Designing a small binder for a Rhizobium DUF3572 protein

How can a binder cover an oily surface while also suiting the charges around it? This site on the DUF3572 domain-containing protein from Rhizobium poses that problem: its helices and a short loop present leucines, valines and alanines, bordered by acidic and basic side chains. The binder, a miniprotein of 89 residues, meets it with two helices.

Target sequence: MKNRDIPASAEDTAVAVLGWLANEPDMLSRFLALSGIQPGQLRGAVQDPGFLAGMLDFLMQHEPTLMAFCEATETKPEVVVAAYHHYVRPGLDSGEF

Starting binder sequence: SRRRLYREILLFLAAFDFFIVYFRLLRAEAAESGDGEDGAAGLEELEEELREIYEEFVEEMKELMRSNGASDEEIREVERRMEEKYRRA

All structures and outcomes here are computed, and none has been checked by experiment. Each mutant is made from the baseline, the best design so far, and compared with it.

1. Problem: R7, on the binder's first helix, forms a salt bridge with target D12. What does reversing its charge with R7E do? Solution: Predicted binding is about the same, and the baseline stays. Arginine also touches target A8 and E11, whereas glutamate keeps only E11, a like charge. The swap looks unfavorable, so the indifference suggests that this salt bridge contributes little.

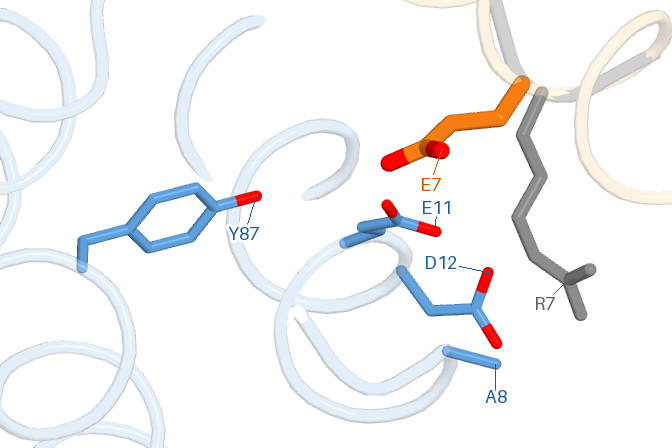
R7E near target A8, E11 and D12, with the old side chain in gray, the new one in orange and target residues in blue. Dashes in these pictures mark polar contacts in a single prediction; a bond that most other predictions lack is treated as absent in the text.

2. Problem: What happens when F18L and L26G shrink two side chains on the first helix? Solution: The mutant is predicted to bind more weakly and is dropped. Binder F18 contacts target L18, L21, A22, L28, F31 and L42; leucine retains only L18, A22 and L28. Glycine gives up target P39, and binder Y22 loses target I37. Lost packing or glycine's flexibility could be responsible, but the two mutations cannot be separated.

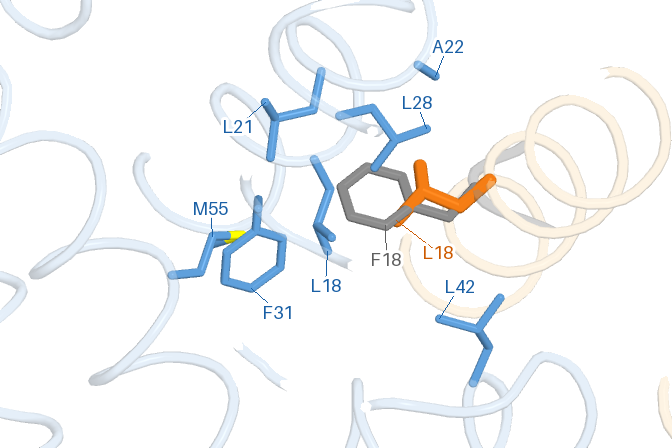
F18L beside target L18, L21, A22, L28, F31 and L42.

3. Problem: Binder L26 rests against target P39. How does an aromatic ring, L26F, fare there? Solution: It comes out behind in the prediction, so leucine stays. The ring still meets P39 but finds no new partner, while binder Y22 loses target Q38 and binder R7 loses target A8. The extra bulk may nudge the helix out of place.

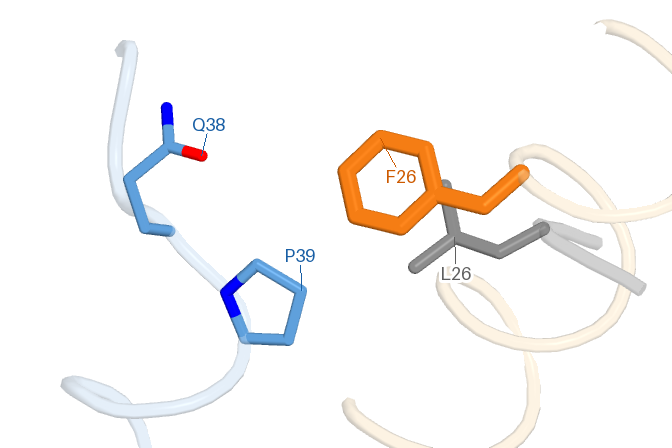
L26F next to target Q38 and P39.

4. Problem: What does F18V, a small branched side chain facing the target's leucines, do alone? Solution: This mutant is predicted to bind far more tightly and becomes the baseline. Valine keeps target L18, A22, L28 and L42, giving up L21 and F31. A residue that touches more is therefore not always a better fit. The ring may have been crowded, with valine letting the helix settle more comfortably.

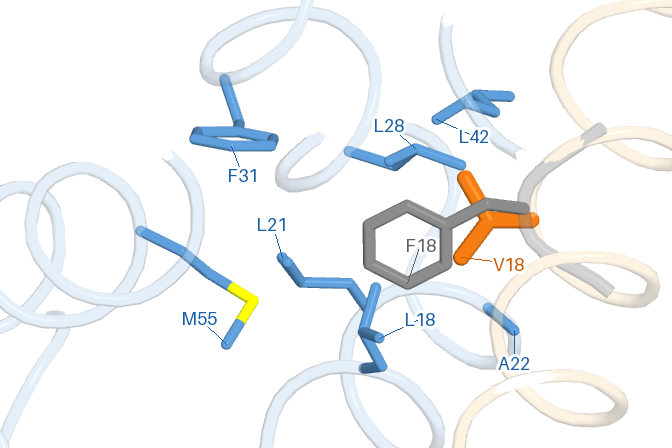
F18V among target L18, L21, A22, L28, F31 and L42.

5. Problem: F57, on the binder's second helix, lies along target R43. What follows from F57H? Solution: A weaker binder is expected, and F57 is retained. Histidine touches the same arginine, so the contacts alone do not explain the drop. Its smaller, more polar ring is plausibly a poorer partner for arginine's hydrocarbon stem and flat, charged tip.

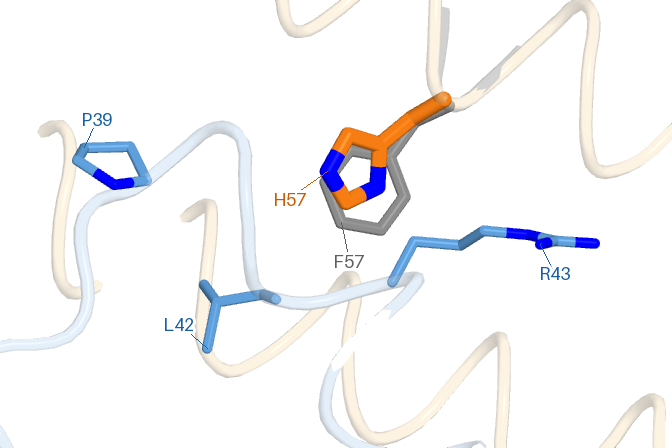
F57H with target P39, L42 and R43.

6. Problem: How does the first helix respond to two aromatic additions, L10F and V18Y? Solution: The mutant falls far behind in the prediction and is set aside. In the baseline, binder L10 touches target V15, and binder V18 sits among target L18, A22, L28 and L42. The mutant cannot be placed reliably on the target, leaving no new contacts to read. Crowding by either ring is possible.

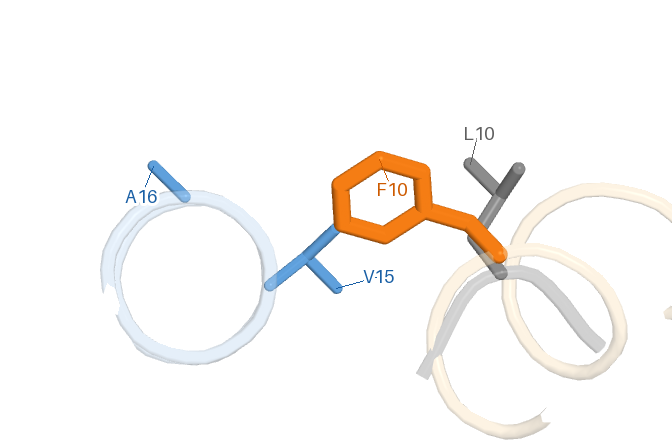
L10F near target V15 and A16, with the mutant laid onto the earlier design's pose.

7. Problem: What comes of enlarging a first-helix residue with A15F while stripping a second-helix side chain with E56G? Solution: The pair is predicted to bind more tightly, and both mutations enter the baseline. Binder A15 touches only target V46, but phenylalanine also reaches L18, L42, A45, F51 and L52. Glycine forfeits the salt bridge to target R43, while binder F57 gains target L42. Filling a hydrophobic hollow is the likeliest source of the gain, though neither mutation is tested alone.

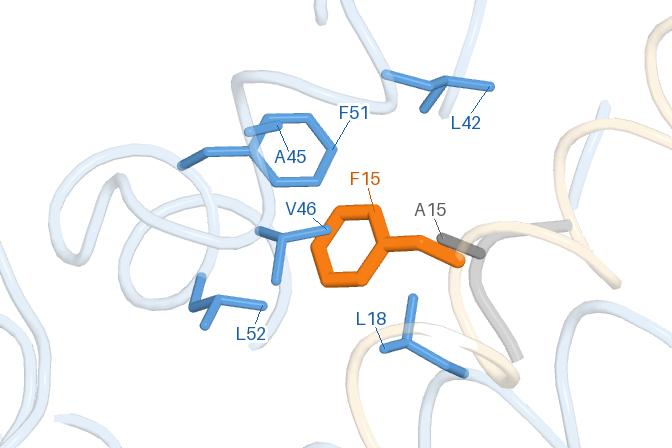
A15F amid target L18, L42, A45, V46, F51 and L52.

8. Problem: What if V18Y adds a ring to the first helix and F57Q removes one from the second? Solution: Much weaker binding is predicted, and the baseline holds. Binder V18 had been touching target L18, L28 and L42, and binder F57 target L42 and R43; the mutant has no dependable placement. Both mutations bring polar groups to nonpolar contacts, and either could be at fault.

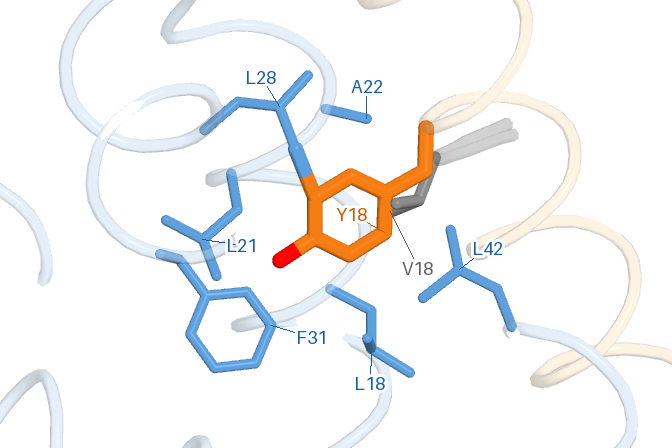
V18Y facing target L18, L21, A22, L28, F31 and L42.

9. Problem: Binder F12 and E60 both touch target R43. What is the effect of F12R with E60D? Solution: The mutant comes out ahead in the prediction, and both mutations are carried forward. Arginine leaves target R43 but keeps F12's contact with target V46, and the shorter aspartate preserves the salt bridge to R43. Binder A14 gains target V15, while binder L11 loses target V46 and binder F15 loses target L42. These mixed changes do not clearly explain the gain or assign it to either mutation.

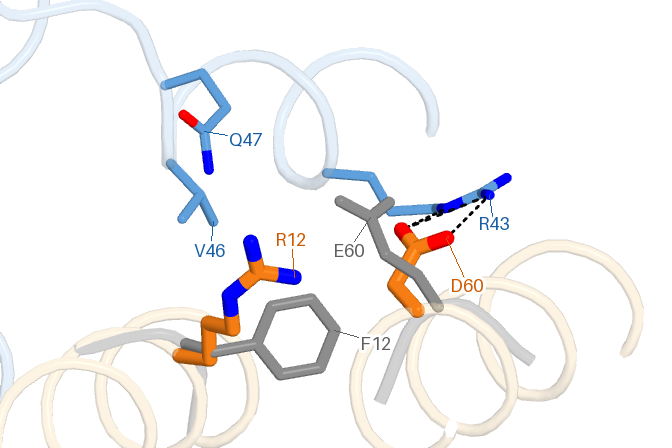
F12R and E60D around target R43, V46 and Q47.

10. Problem: Binder Y22 touches target L32, I37, Q38 and P39 and hydrogen bonds to the backbone of I37. What does Y22A do? Solution: The prediction hardly moves, and the baseline keeps tyrosine. Alanine retains only P39, and binder I53 loses its own contact with that proline. The contacts do not explain this tolerance, which warns against judging a residue by how well connected it looks.

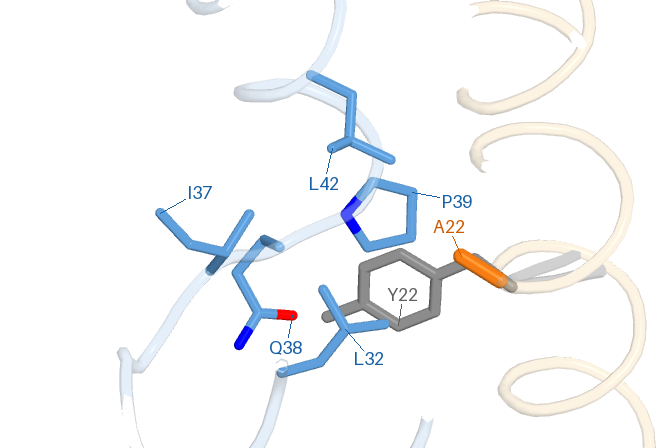
Y22A opposite target L32, I37, Q38, P39 and L42.

11. Problem: Binder A14 faces target V15 and L18. How does the larger A14L fare? Solution: It is expected to be a far weaker binder, so alanine stays. Leucine touches the same residues, but contacts disappear along the helix: binder R7, L11 and V21 lose target A8, V15 and A22, respectively. The helices probably approach so closely here that leucine wedges them apart.

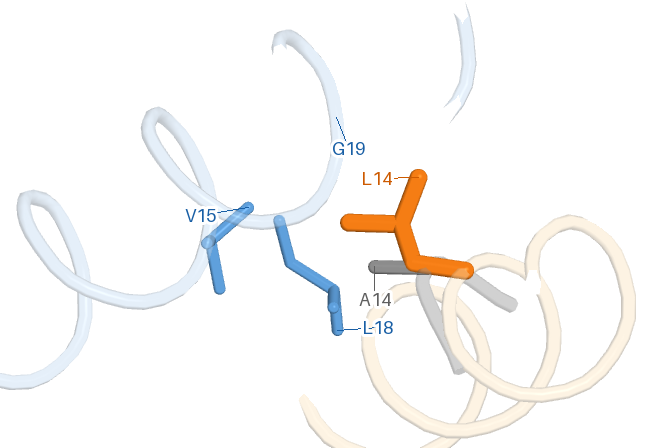
A14L against target V15, L18 and G19.

12. Problem: What happens when R12T shortens a first-helix side chain and F57E places an acid beside target R43? Solution: The mutant is predicted to bind much more weakly and is discarded. Its position on the target is uncertain, so the baseline contacts, binder R12 with target V46 and binder F57 with target L42 and R43, have no clear replacements. Losing the ring is a reasonable suspect given F57H, although R12T may contribute.

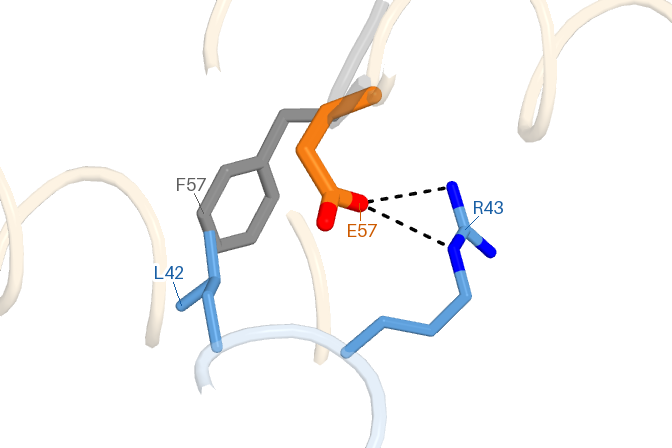
F57E alongside target L42 and R43.

13. Problem: What does R7K, which keeps the positive charge near target D12, change? Solution: The mutant draws level in the prediction, and R7 remains. Lysine maintains the salt bridge but no longer touches target A8. Together with R7E, this suggests an edge position that accepts long side chains of either charge.

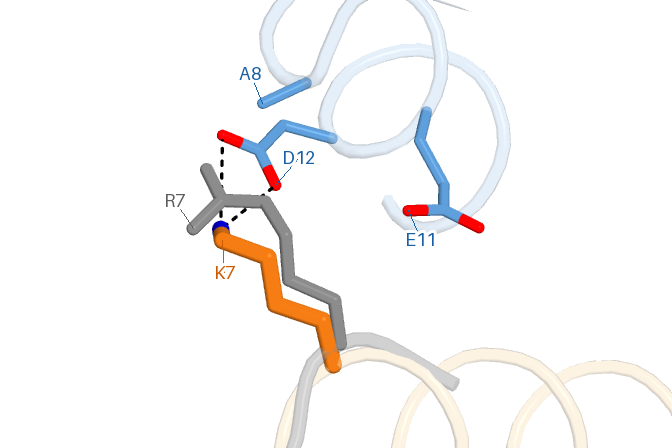
R7K close to target A8, E11 and D12.

14. Problem: Binder L11 leans on target V15. What is the result of L11A? Solution: Predicted binding is far weaker, and leucine is kept. Alanine scarcely reaches V15, and binder A14 loses that valine too. L11 seems both to cover this hydrophobic spot and to hold the neighboring turn of helix in position.

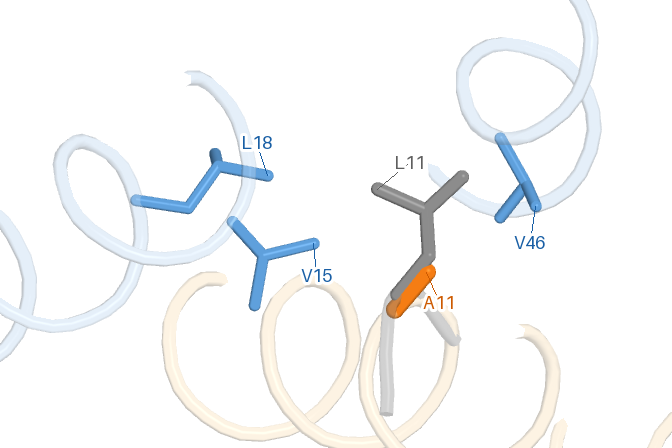
L11A with target V15, L18 and V46.

15. Problem: How do the neighboring first-helix mutations D17L and V18Y work together? Solution: They come out far behind in the prediction, and neither is adopted. Binder residue 17 only grazes target A22 in either form. Tyrosine keeps target L18 and L28 and adds L21, F31, L32 and F51, but loses L42; binder L50 also loses target P39. Every mutant containing V18Y fares much worse, which points to excess bulk or a buried hydroxyl, although it always comes with another mutation.

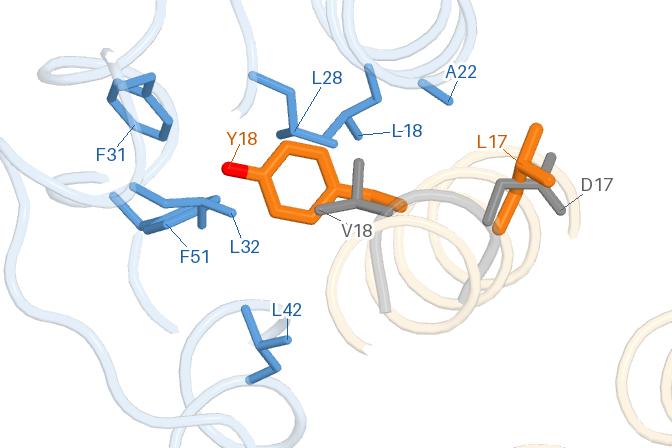
V18Y and D17L by target L18, A22, L28, F31, L32, L42 and F51.

16. Problem: What do R2H, at the start of the first helix, and V21A, farther along it, do? Solution: Predicted binding is essentially unchanged, and the baseline stands. Binder residue 2 has no lasting target contact either way. A21 keeps target A22 but loses target L28, as does binder V18. Binder L25 picks up that leucine, and binder R7 gains a hydrogen bond to the backbone of target A8, so gains may offset losses.

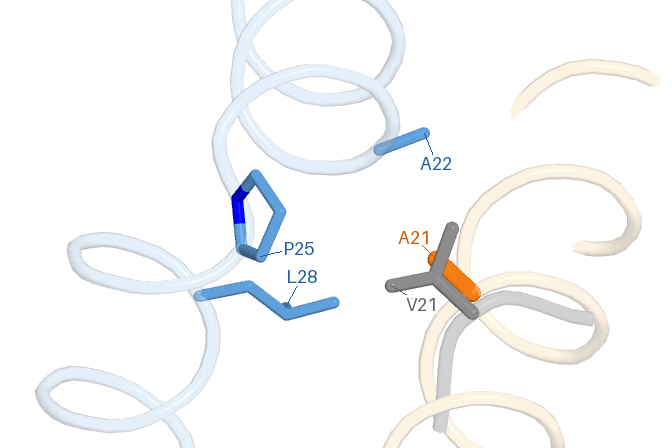
V21A near target A22, P25 and L28.

The best design overall is the mutant from step 9, carrying F12R, A15F, F18V, E56G and E60D. It is predicted to bind far more tightly than the starting design, with a confidently modelled interface.

Final binder sequence: SRRRLYREILLRLAFFDVFIVYFRLLRAEAAESGDGEDGAAGLEELEEELREIYEGFVEDMKELMRSNGASDEEIREVERRMEEKYRRA

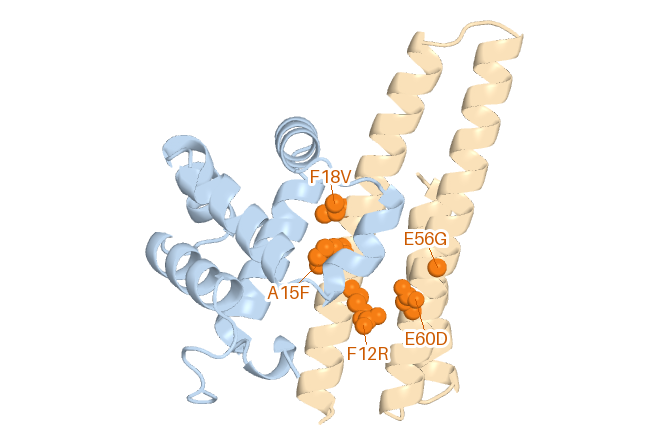
The final complex, with the target in pale blue, the binder in pale orange and side chains that differ from the start as orange spheres.

What, then, does this target want? The predictions favor a hydrophobic face on the binder's first helix, with size matched to each position: leucine at 11 to cover target V15, a small alanine at 14 against target V15 and L18, and a compact valine at 18 among target L18, L28 and L42. They also favor phenylalanine at 15, reaching toward target F51 and L52, though that evidence comes from a paired mutation. Near target P39, leucine is preferred to phenylalanine at binder position 26.

On the second helix, the predictions favor phenylalanine at 57 against target L42 and R43. The best design pairs it with D60 for a salt bridge to R43, while R12 on the first helix touches target V46. Binder positions 7 and 22, and probably 2 and 21, tolerate the changes tried. The things to avoid, by these predictions, are added bulk at 14, large rings at 18, trimming the leucine at 11 and polar replacements at 57.